The target, a DUF5615 domain-containing protein from Candidatus Gottesmanbacteria: MKFLADESVEFRFITELRELNYDLISITKDFSGITDKEVLDLAFRQNRILITNDKDFGELVFRLKLPHKGIMLFRLSDDTYLSKLLKFKQVMKRFKTKLSNSFIVITDKKIRIRKFEHVN

The starting binder, an antibody Fv with heavy-chain and light-chain variable domains: VH: EVQLVESGGGLVQPGGSLRLSCAASGFTISNGYTHWVRQAPGKGLEWVASIEPKYGRIYYADSVKGRFTISADTSKNTAYLQMNSLRAEDTAVYYCARENSDNPPSRALAYWGQGTLVTVSS VL: DIQMTQSPSSLSASVGDRVTITCRASQSIYDLLAWYQQKPGKAPKLLIYSASSLQSGVPSRFSGSRSGTDFTLTISSLQPEDFATYYCQQGFLSPWTFGEGTKVEIK

Predicted complex (target, then binder):
């Protein structure tokens, strides 16, 4: 299972996932000018689940119907890397088989999953 | 057989306009990216613009933003590059190119046309 | 923008020589790099995609490798038809930039 993190995701979170041996491509803030559409296209073409804090990916997926291989959107009130890491581990433990081709919203109290059809 | 055929090049004065065409056969241009790449005489390759018609993705090099417009007519299976406010530095052979849609893990350009020459000179 | 620094700008070699050409990316592009061959008056031809994958129809004497942000094209035994200019291109983020090119001349 492979991931891509956009520029909204904290560097310490990315570092922790790499130390846990997750296969991760990251877009750092040094890549100024890259659009959310290009990020989503890169994740799709690389067969990667997108990790983001940016709710605007919902518009790209639900309204514009752009293809994806899965999206994990973090919407935590405590937006620290530690809170995100704990929630990520919870999701991987409980929902790992449901992540592909799904739009997943992770909040303090709920994990909401909307499944999409596989797109080649 | 995948083919790309460019046309519309020629001699134009600075400030003028040209429209290049890229006629495609053997694949449907709506299902992937079509790219324009140029090469000034004796120089290297420069990416210019790209379009993916199905999802409306369009990209431009900074050197052409605001002056060039990439488009596609899917009913004619043809992409276009409208070039306005042409400058001497736009003088180049213009290629259209396409990724291999069957196996596109990168932006590698597997298919190329023969190129069309644009000369911008007073 | 991601800059691709290609070296050398030109080289001369004999038929049968092992030839190497390098590209360095200004930042990580992972394995998203392609190599092209171009002969005078012709369109470029894709040789290698994804840093090390050989394009269909390309002779096995061509190979690509990656070490971090350094990429290498190798021709294991140079042939007369390999006289050409070679370009790398990053495919990670727009603008999808090319290297400056390496002209290979046969002695």
């Amino acid at each position: 299972m492979k991931f891509l993190a956009d520029e909204s995701v904290e560097f310490r979170f990315i570092t922790e996932l790499r130390e846990l041996n997750y296969d991760l491509i990251s877009i750092t803030k040094d890549f100024s000018g890259i659009t959310d559409k290009e990020v989503l296209d890169l994740a799709f073409r690389q067969n990667r689940i997108l990790i983001t804090n940016d709710k605007d990916f919902g518009e790209l997926v639900f309204r514009l119907k752009l293809p994806h291989k899965g999206i994990m959107l973090f919407r935590l009130s405590d937006d620290t890397y530690l809170s995100k890491l704990l929630k990520f581990k919870q999701v991987m433990k409980r929902f790992k088989t449901k992540l592909s081709n799904s739009f997943i919203v992770i909040t303090d109290k709920k994990i909401r999953i909307r499944k999409f059809e596989h797109v080649n | 057989e995948v083919q790309l055929v460019e046309s519309g090049g020629g001699l134009v004065q600075p400030g003028g306009s040209l429209r290049l065409s890229c006629a495609a056969s053997g694949f449907t241009i709506s299902n992937g990216y079509t790219h324009w790449v140029r090469q000034a005489p004796g120089k290297g390759l420069e990416w210019v613009a790209s379009i993916e018609p199905k999802y409306g993705r369009i990209y431009y090099a900074d050197s052409v933003k605001g002056r060039f417009t990439i488009s596609a007519d899917t009913s004619k299976n043809t992409a276009y590059l409208q070039m306005n406010s042409l400058r001497a530095e736009d003088t180049a052979v213009y290629y259209c190119a396409r990724e291999n849609s069957d196996n596109p893990p990168s932006r590698a350009l597997a298919y190329w046309g023969q190129g069309t020459l644009v000369t911008v000179s007073s | 923008d991601i800059q691709m620094t290609q070296s050398p700008s030109s080289l001369s070699a004999s038929v049968g020589d092992r030839v190497t050409i390098t590209c360095r990316a200004s930042q990580s592009i992972y394995d998203l790099l392609a190599w092209y061959q171009q002969k005078p008056g012709k369109a470029p031809k894709l040789l290698i995609y994804s840093a090390s994958s050989l394009q269909s129809g390309v002779p096995s004497r061509f190979s690509g490798s990656r070490s971090g942000t350094d990429f290498t094209l190798t021709i294991s035994s140079l042939q007369p038809e390999d006289f050409a200019t070679y370009y790398c291109q990053q495919g990670f983020l727009s603008p999808w930039t090319f290297g400056e090119g390496t002209k290979v001349e046969i002695k």

Residues are numbered sequentially along each chain, not by an antibody numbering scheme. All structures and outcomes here are computed predictions, untested by experiment.

The site centres on a helical stretch of the target bearing Glu38, Asp41, Leu42, Arg45 and Gln46, flanked by strand residues Ile25 and Ile27 and loop residues Leu66 and Pro67. Initially, heavy-chain Tyr33, Arg57 and Arg107 converge on target Asp41, while heavy-chain Tyr59 and light-chain Ser94 meet target Glu38. Heavy-chain Tyr55 covers the loop pair, and light-chain Phe92 the strand pair.

## Step 1: Heavy-chain 57 and light-chain 30

For the variant with heavy-chain p.Arg57Tyr and light-chain p.Tyr30Asp, predicted affinity improves over the start. Heavy-chain position 57, in CDR-H2, gives up a salt bridge to target Asp41, but its new ring lies against target Lys37, Asp41 and Leu66. In CDR-L1, position 30 trades hydrogen bonds with the target's Arg18 and Ser26 backbone for a salt bridge to target Arg48.

Nearby, the heavy-chain Gly56 backbone gains a hydrogen bond to target Lys37, while heavy-chain Tyr55 loses target Leu66. Broader packing or the new charge pair could explain the gain, and both replacements are carried forward.

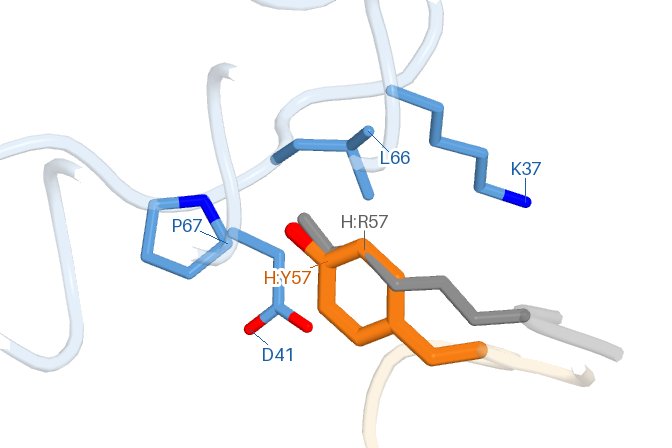
Heavy-chain p.Arg57Tyr, with the old side chain gray, the new one orange, and target Lys37, Asp41, Leu66 and Pro67 blue. The close-ups each come from a single predicted structure, whose polar contacts are dashed; only those that persist from model to model count as bonds in the text.

## Step 2: Light-chain 96

In terms of binding, light-chain p.Trp96Tyr is predicted to make the binder superior to the best design so far. Either ring at this CDR-L3 position only grazes target Glu38 and Arg45, but heavy-chain Tyr55 regains its contact with target Leu66. The smaller ring may let the loops settle differently, though the local contacts offer no clear explanation. The replacement is kept.

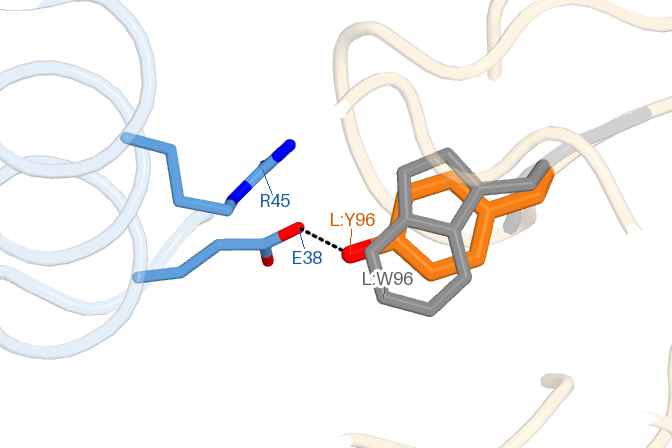
Light-chain p.Trp96Tyr beside target Glu38 and Arg45.

## Step 3: Heavy-chain 54

The computed effect of heavy-chain p.Lys54Ala on binding is strongly unfavorable. Neither residue makes lasting contact with the target, yet two CDR-H2 neighbours suffer: Tyr55 loses target Leu66, and Gly56 its hydrogen bond to target Lys37. The lysine, which stays, may support the loop's placement indirectly.

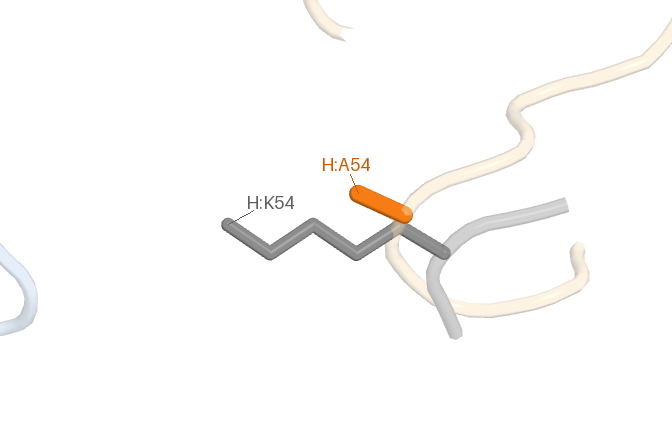
Heavy-chain p.Lys54Ala, with no target residue near enough to draw.

## Step 4: Heavy-chain 55

With heavy-chain p.Tyr55Leu, the complex is expected to form much less readily. Tyrosine spans target Leu66 and Pro67, whereas leucine reaches only Pro67, and the bond from heavy-chain Gly56 to target Lys37 again disappears. Hydrophobicity alone seems insufficient where a long, flat ring can cover both residues. Tyrosine is retained.

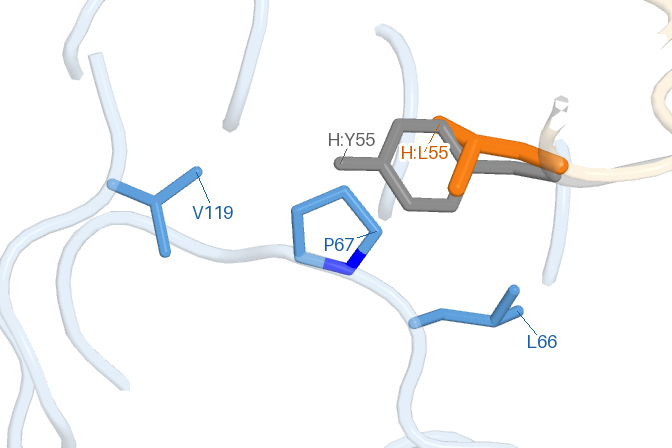
Heavy-chain p.Tyr55Leu beside target Leu66, Pro67 and Val119.

## Step 5: Heavy-chain 33 and 56

With heavy-chain p.Tyr33Asn and p.Gly56Glu, affinity is estimated to be far lower than that of the best design so far. The variant cannot be placed reliably on the target, so its contacts are unknown. Asparagine may be too short to reproduce the hydrogen bond from CDR-H1 Tyr33 to target Asp41, and glutamate may strain the glycine backbone that bonds to target Lys37. Neither is kept.

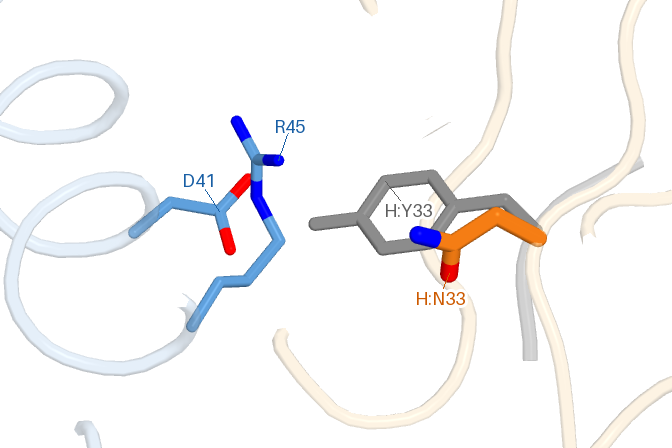
Heavy-chain p.Tyr33Asn overlaid on the earlier pose, with target Asp41 and Arg45.

## Step 6: Heavy-chain 57 and light-chain 93

For heavy-chain p.Tyr57Phe with light-chain p.Leu93Asn, predicted affinity declines sharply. No dependable binding geometry emerges. The first replacement removes the hydroxyl from a ring resting on target Lys37, Asp41 and Leu66. The second puts a polar amide where leucine meets target Ile34, Glu38 and Leu42. That is the larger chemical change, but either could be responsible, and both are dropped.

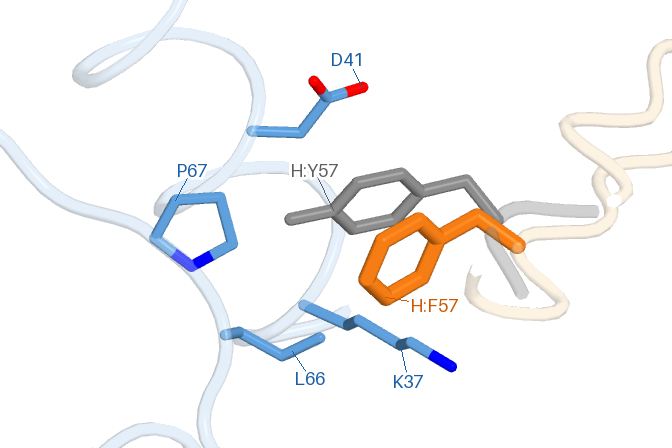
Heavy-chain p.Tyr57Phe overlaid on the earlier pose, with target Lys37, Asp41, Leu66 and Pro67.

## Step 7: Light-chain 94

In modelled binding, light-chain p.Ser94Asn makes the binder inferior to the best design so far. Both residues hydrogen-bond to target Glu38 through backbone and side chain, so the differences lie elsewhere. Heavy-chain Arg107 loses its salt bridge to target Asp41, and light-chain Leu93 lifts off target Glu38 and Leu42.

New CDR-H3 contacts, including a salt bridge from heavy-chain Glu99 to target Arg45, apparently do not compensate. The bulkier amide may shift the interface, and serine stays.

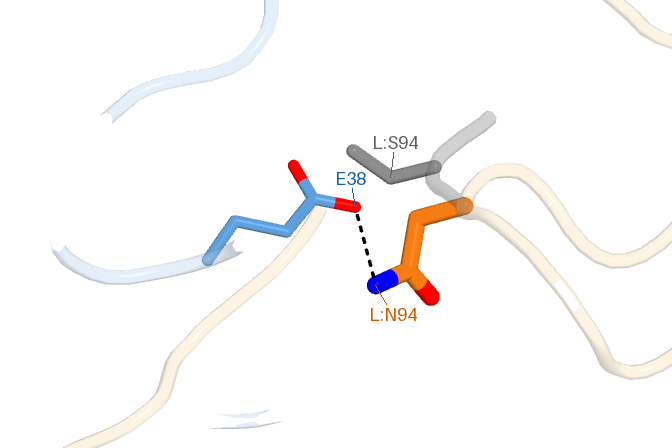
Light-chain p.Ser94Asn beside target Glu38.

## Step 8: Heavy-chain 57 and 107

The predicted effect of heavy-chain p.Tyr57Arg and p.Arg107Lys on binding is strongly unfavorable. The variant's placement is uncertain. It lacks the ring introduced in step 1, and the CDR-H3 arginine that pairs with target Asp41 and lies against target Arg45. Lysine preserves the charge but not the flat guanidinium group, which may matter here. The two effects cannot be separated, and neither replacement is kept.

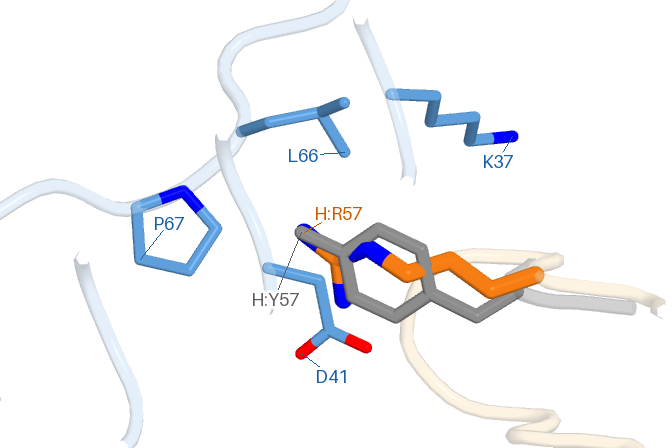
Heavy-chain p.Tyr57Arg overlaid on the earlier pose, with target Lys37, Asp41, Leu66 and Pro67.

## Step 9: Heavy-chain 55 and light-chain 94

With heavy-chain p.Tyr55Ile and light-chain p.Ser94Asp, the complex is expected to form far less readily. There is no trustworthy structure to inspect. Isoleucine may cover target Leu66 and Pro67 poorly, while aspartate would bring a negative charge beside target Glu38, the serine's hydrogen-bond partner. Both are discarded.

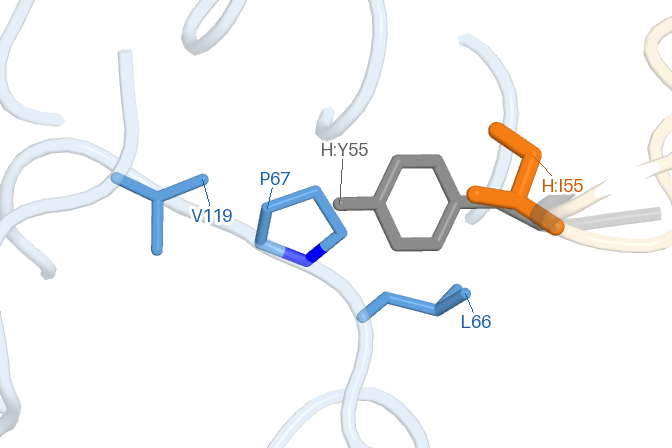
Heavy-chain p.Tyr55Ile overlaid on the earlier pose, with target Leu66, Pro67 and Val119.

## Step 10: Heavy-chain 106

The heavy-chain p.Ser106Thr variant's affinity is estimated to be close to that of the best design so far. This CDR-H3 serine has no consistent target contact. Threonine just brushes target Arg45, which also gains a hydrogen bond from the heavy-chain Pro105 backbone. The extra methyl group seems tolerated without clear benefit, so serine remains.

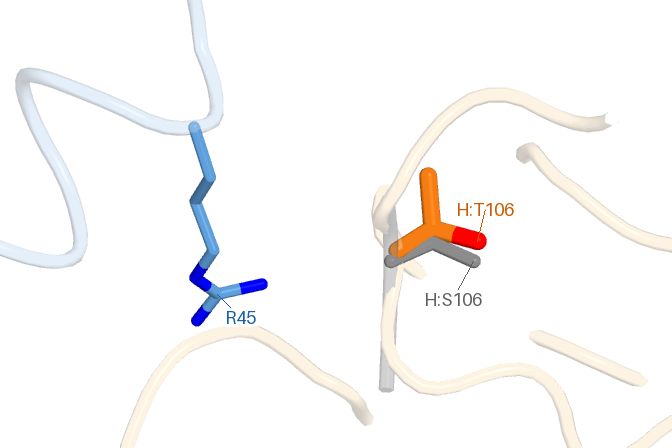
Heavy-chain p.Ser106Thr beside target Arg45.

## Step 11: Heavy-chain 55

For heavy-chain p.Tyr55Asn, computed affinity declines steeply. The binder has no well-defined position on the target. A short polar amide is probably a poor substitute for a ring lying across nonpolar target Leu66 and Pro67, consistent with the need for coverage suggested by step 4. Tyrosine stays.

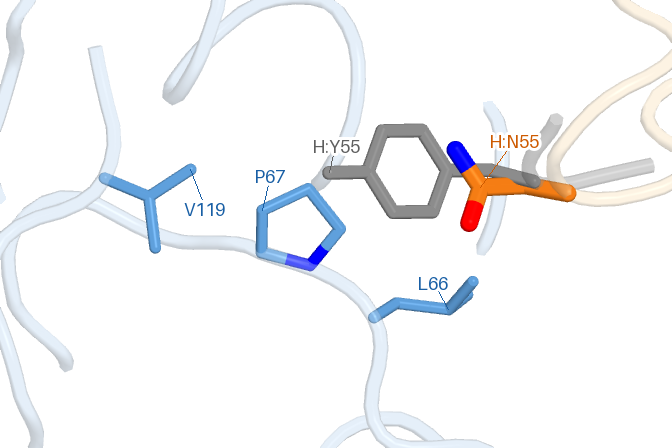
Heavy-chain p.Tyr55Asn overlaid on the earlier pose, with target Leu66, Pro67 and Val119.

## Step 12: Heavy-chain 55 and 59

In predicted binding, heavy-chain p.Tyr55Lys and p.Tyr59Gly make the binder far inferior to the best design so far. The new contacts cannot be assigned. Lysine would put a charge against the target's nonpolar loop patch, and glycine removes a side chain that leans on target Glu38 and hydrogen-bonds to target Asp41. Either could be costly, and both are dropped.

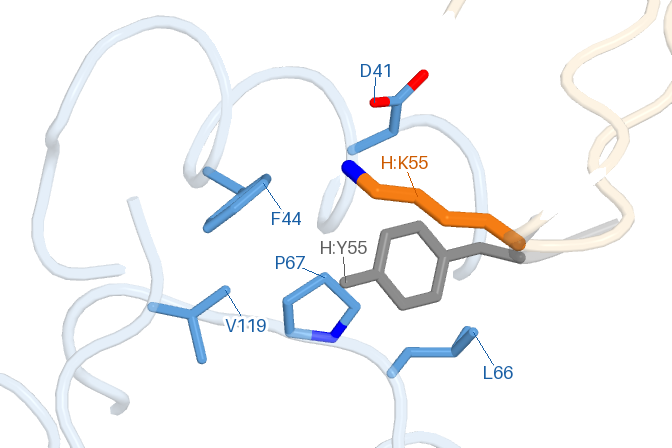
Heavy-chain p.Tyr55Lys overlaid on the earlier pose, with target Asp41, Phe44, Leu66, Pro67 and Val119.

## Step 13: Heavy-chain 33

The modelled effect of heavy-chain p.Tyr33Gln on binding is strongly unfavorable. No reliable arrangement of the complex is found. Glutamine can donate hydrogen bonds, but presumably lacks the reach and rigidity with which tyrosine presents its hydroxyl to target Asp41. Unlike step 5, this step isolates the position, and tyrosine is retained.

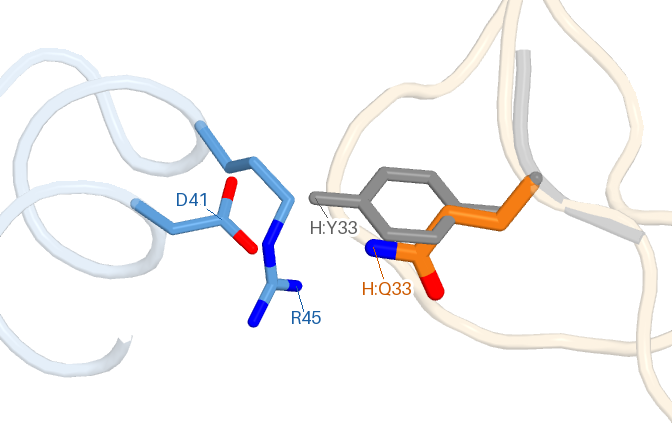
Heavy-chain p.Tyr33Gln overlaid on the earlier pose, with target Asp41 and Arg45.

## Step 14: Heavy-chain 59

With heavy-chain p.Tyr59His, the complex is predicted to form much less readily. Its geometry is too uncertain to give contacts. Histidine is aromatic too, but being smaller, it may be unable to rest on target Glu38 and also reach target Asp41. This CDR-H2 tyrosine stays.

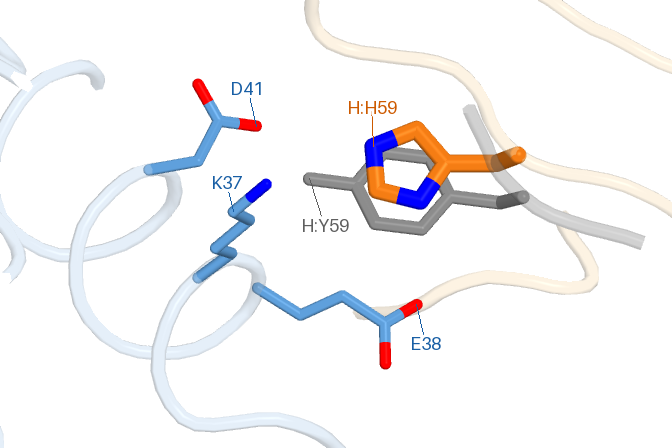
Heavy-chain p.Tyr59His beside target Lys37, Glu38 and Asp41.

## Step 15: Heavy-chain 105

The heavy-chain p.Pro105Ser variant's affinity is estimated to be higher than that of the best design so far. This CDR-H3 position keeps its packing against target Arg45 and its backbone hydrogen bond to target Gln46, and adds a backbone-to-backbone bond with target Arg45. Serine has the backbone NH that proline lacks and allows more flexibility, either of which may enable the new bond. Although light-chain Leu93 loses contact with target Leu42, the replacement is carried forward.

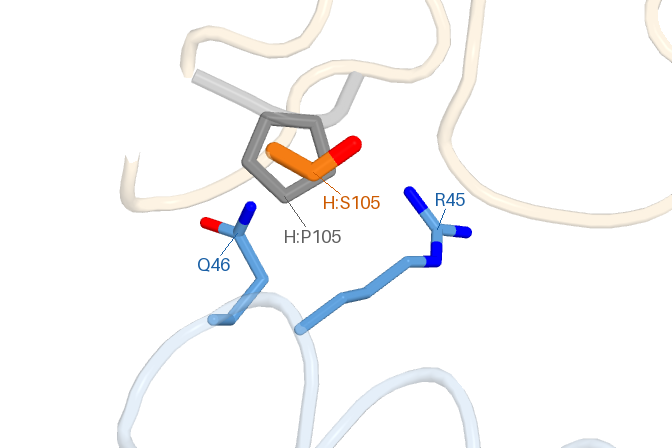
Heavy-chain p.Pro105Ser beside target Arg45 and Gln46.

## Step 16: Heavy-chain 107 and light-chain 92

For heavy-chain p.Arg107Glu with light-chain p.Phe92Thr, predicted affinity declines greatly. The variant has no convincing placement. Glutamate would turn the salt bridge with target Asp41 into a repulsion, even if it suits nearby target Arg45. Threonine is probably too small to cover target Ile25, Ile27 and Leu42 as phenylalanine does. Their shares of the loss are unknown, and neither is kept.

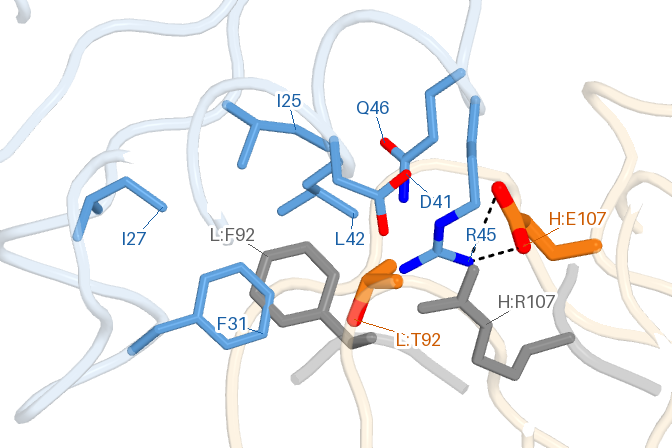
Light-chain p.Phe92Thr and heavy-chain p.Arg107Glu, with target residues including Ile25, Ile27, Asp41, Leu42 and Arg45.

## The resulting design

The best design overall comes from step 15: VH: EVQLVESGGGLVQPGGSLRLSCAASGFTISNGYTHWVRQAPGKGLEWVASIEPKYGYIYYADSVKGRFTISADTSKNTAYLQMNSLRAEDTAVYYCARENSDNPSSRALAYWGQGTLVTVSS VL: DIQMTQSPSSLSASVGDRVTITCRASQSIDDLLAWYQQKPGKAPKLLIYSASSLQSGVPSRFSGSRSGTDFTLTISSLQPEDFATYYCQQGFLSPYTFGEGTKVEIK

It carries heavy-chain p.Arg57Tyr and p.Pro105Ser with light-chain p.Tyr30Asp and p.Trp96Tyr. It is predicted to bind far better than the start, and its interface is modelled with confidence. In this complex, light-chain Tyr96 also hydrogen-bonds to target Glu38.

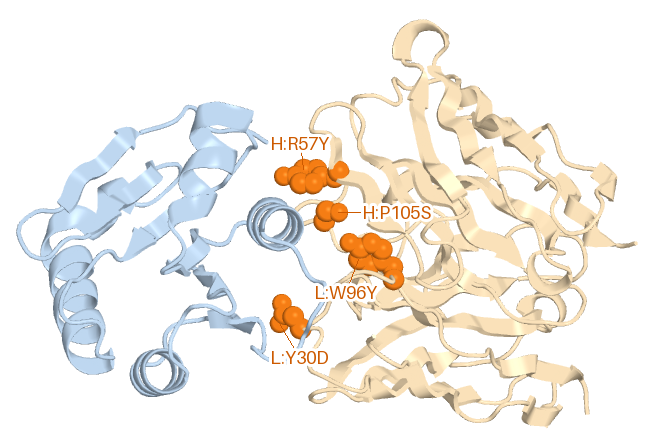
The whole final complex, with the target pale blue, the binder pale orange and the changed side chains as orange spheres.

## What the predictions favor

Along the target's helix, the predictions favor well-placed hydrogen-bond donors. Heavy-chain Tyr33, Tyr59 and Arg107 surround target Asp41, while light-chain Ser94 and Tyr96 engage target Glu38. Serine is preferred to proline at heavy-chain 105, where the backbone meets target Arg45 and Gln46.

On the flanks, they favor aromatic rings, most clearly heavy-chain Tyr55 over target Leu66 and Pro67. The best design also sets heavy-chain Tyr57 against target Lys37 and Asp41, light-chain Phe92 on target Ile25, Ile27 and Leu42, and acidic light-chain Asp30 opposite target Arg48, though these three positions change only in paired replacements.

The predictions argue against exchanging the tyrosines at heavy-chain 33, 55 and 59 for smaller residues, even ones sharing part of their chemistry. They also favor keeping the small serine at light-chain 94 and leaving heavy-chain Lys54 in place, although it makes no lasting contact with the target.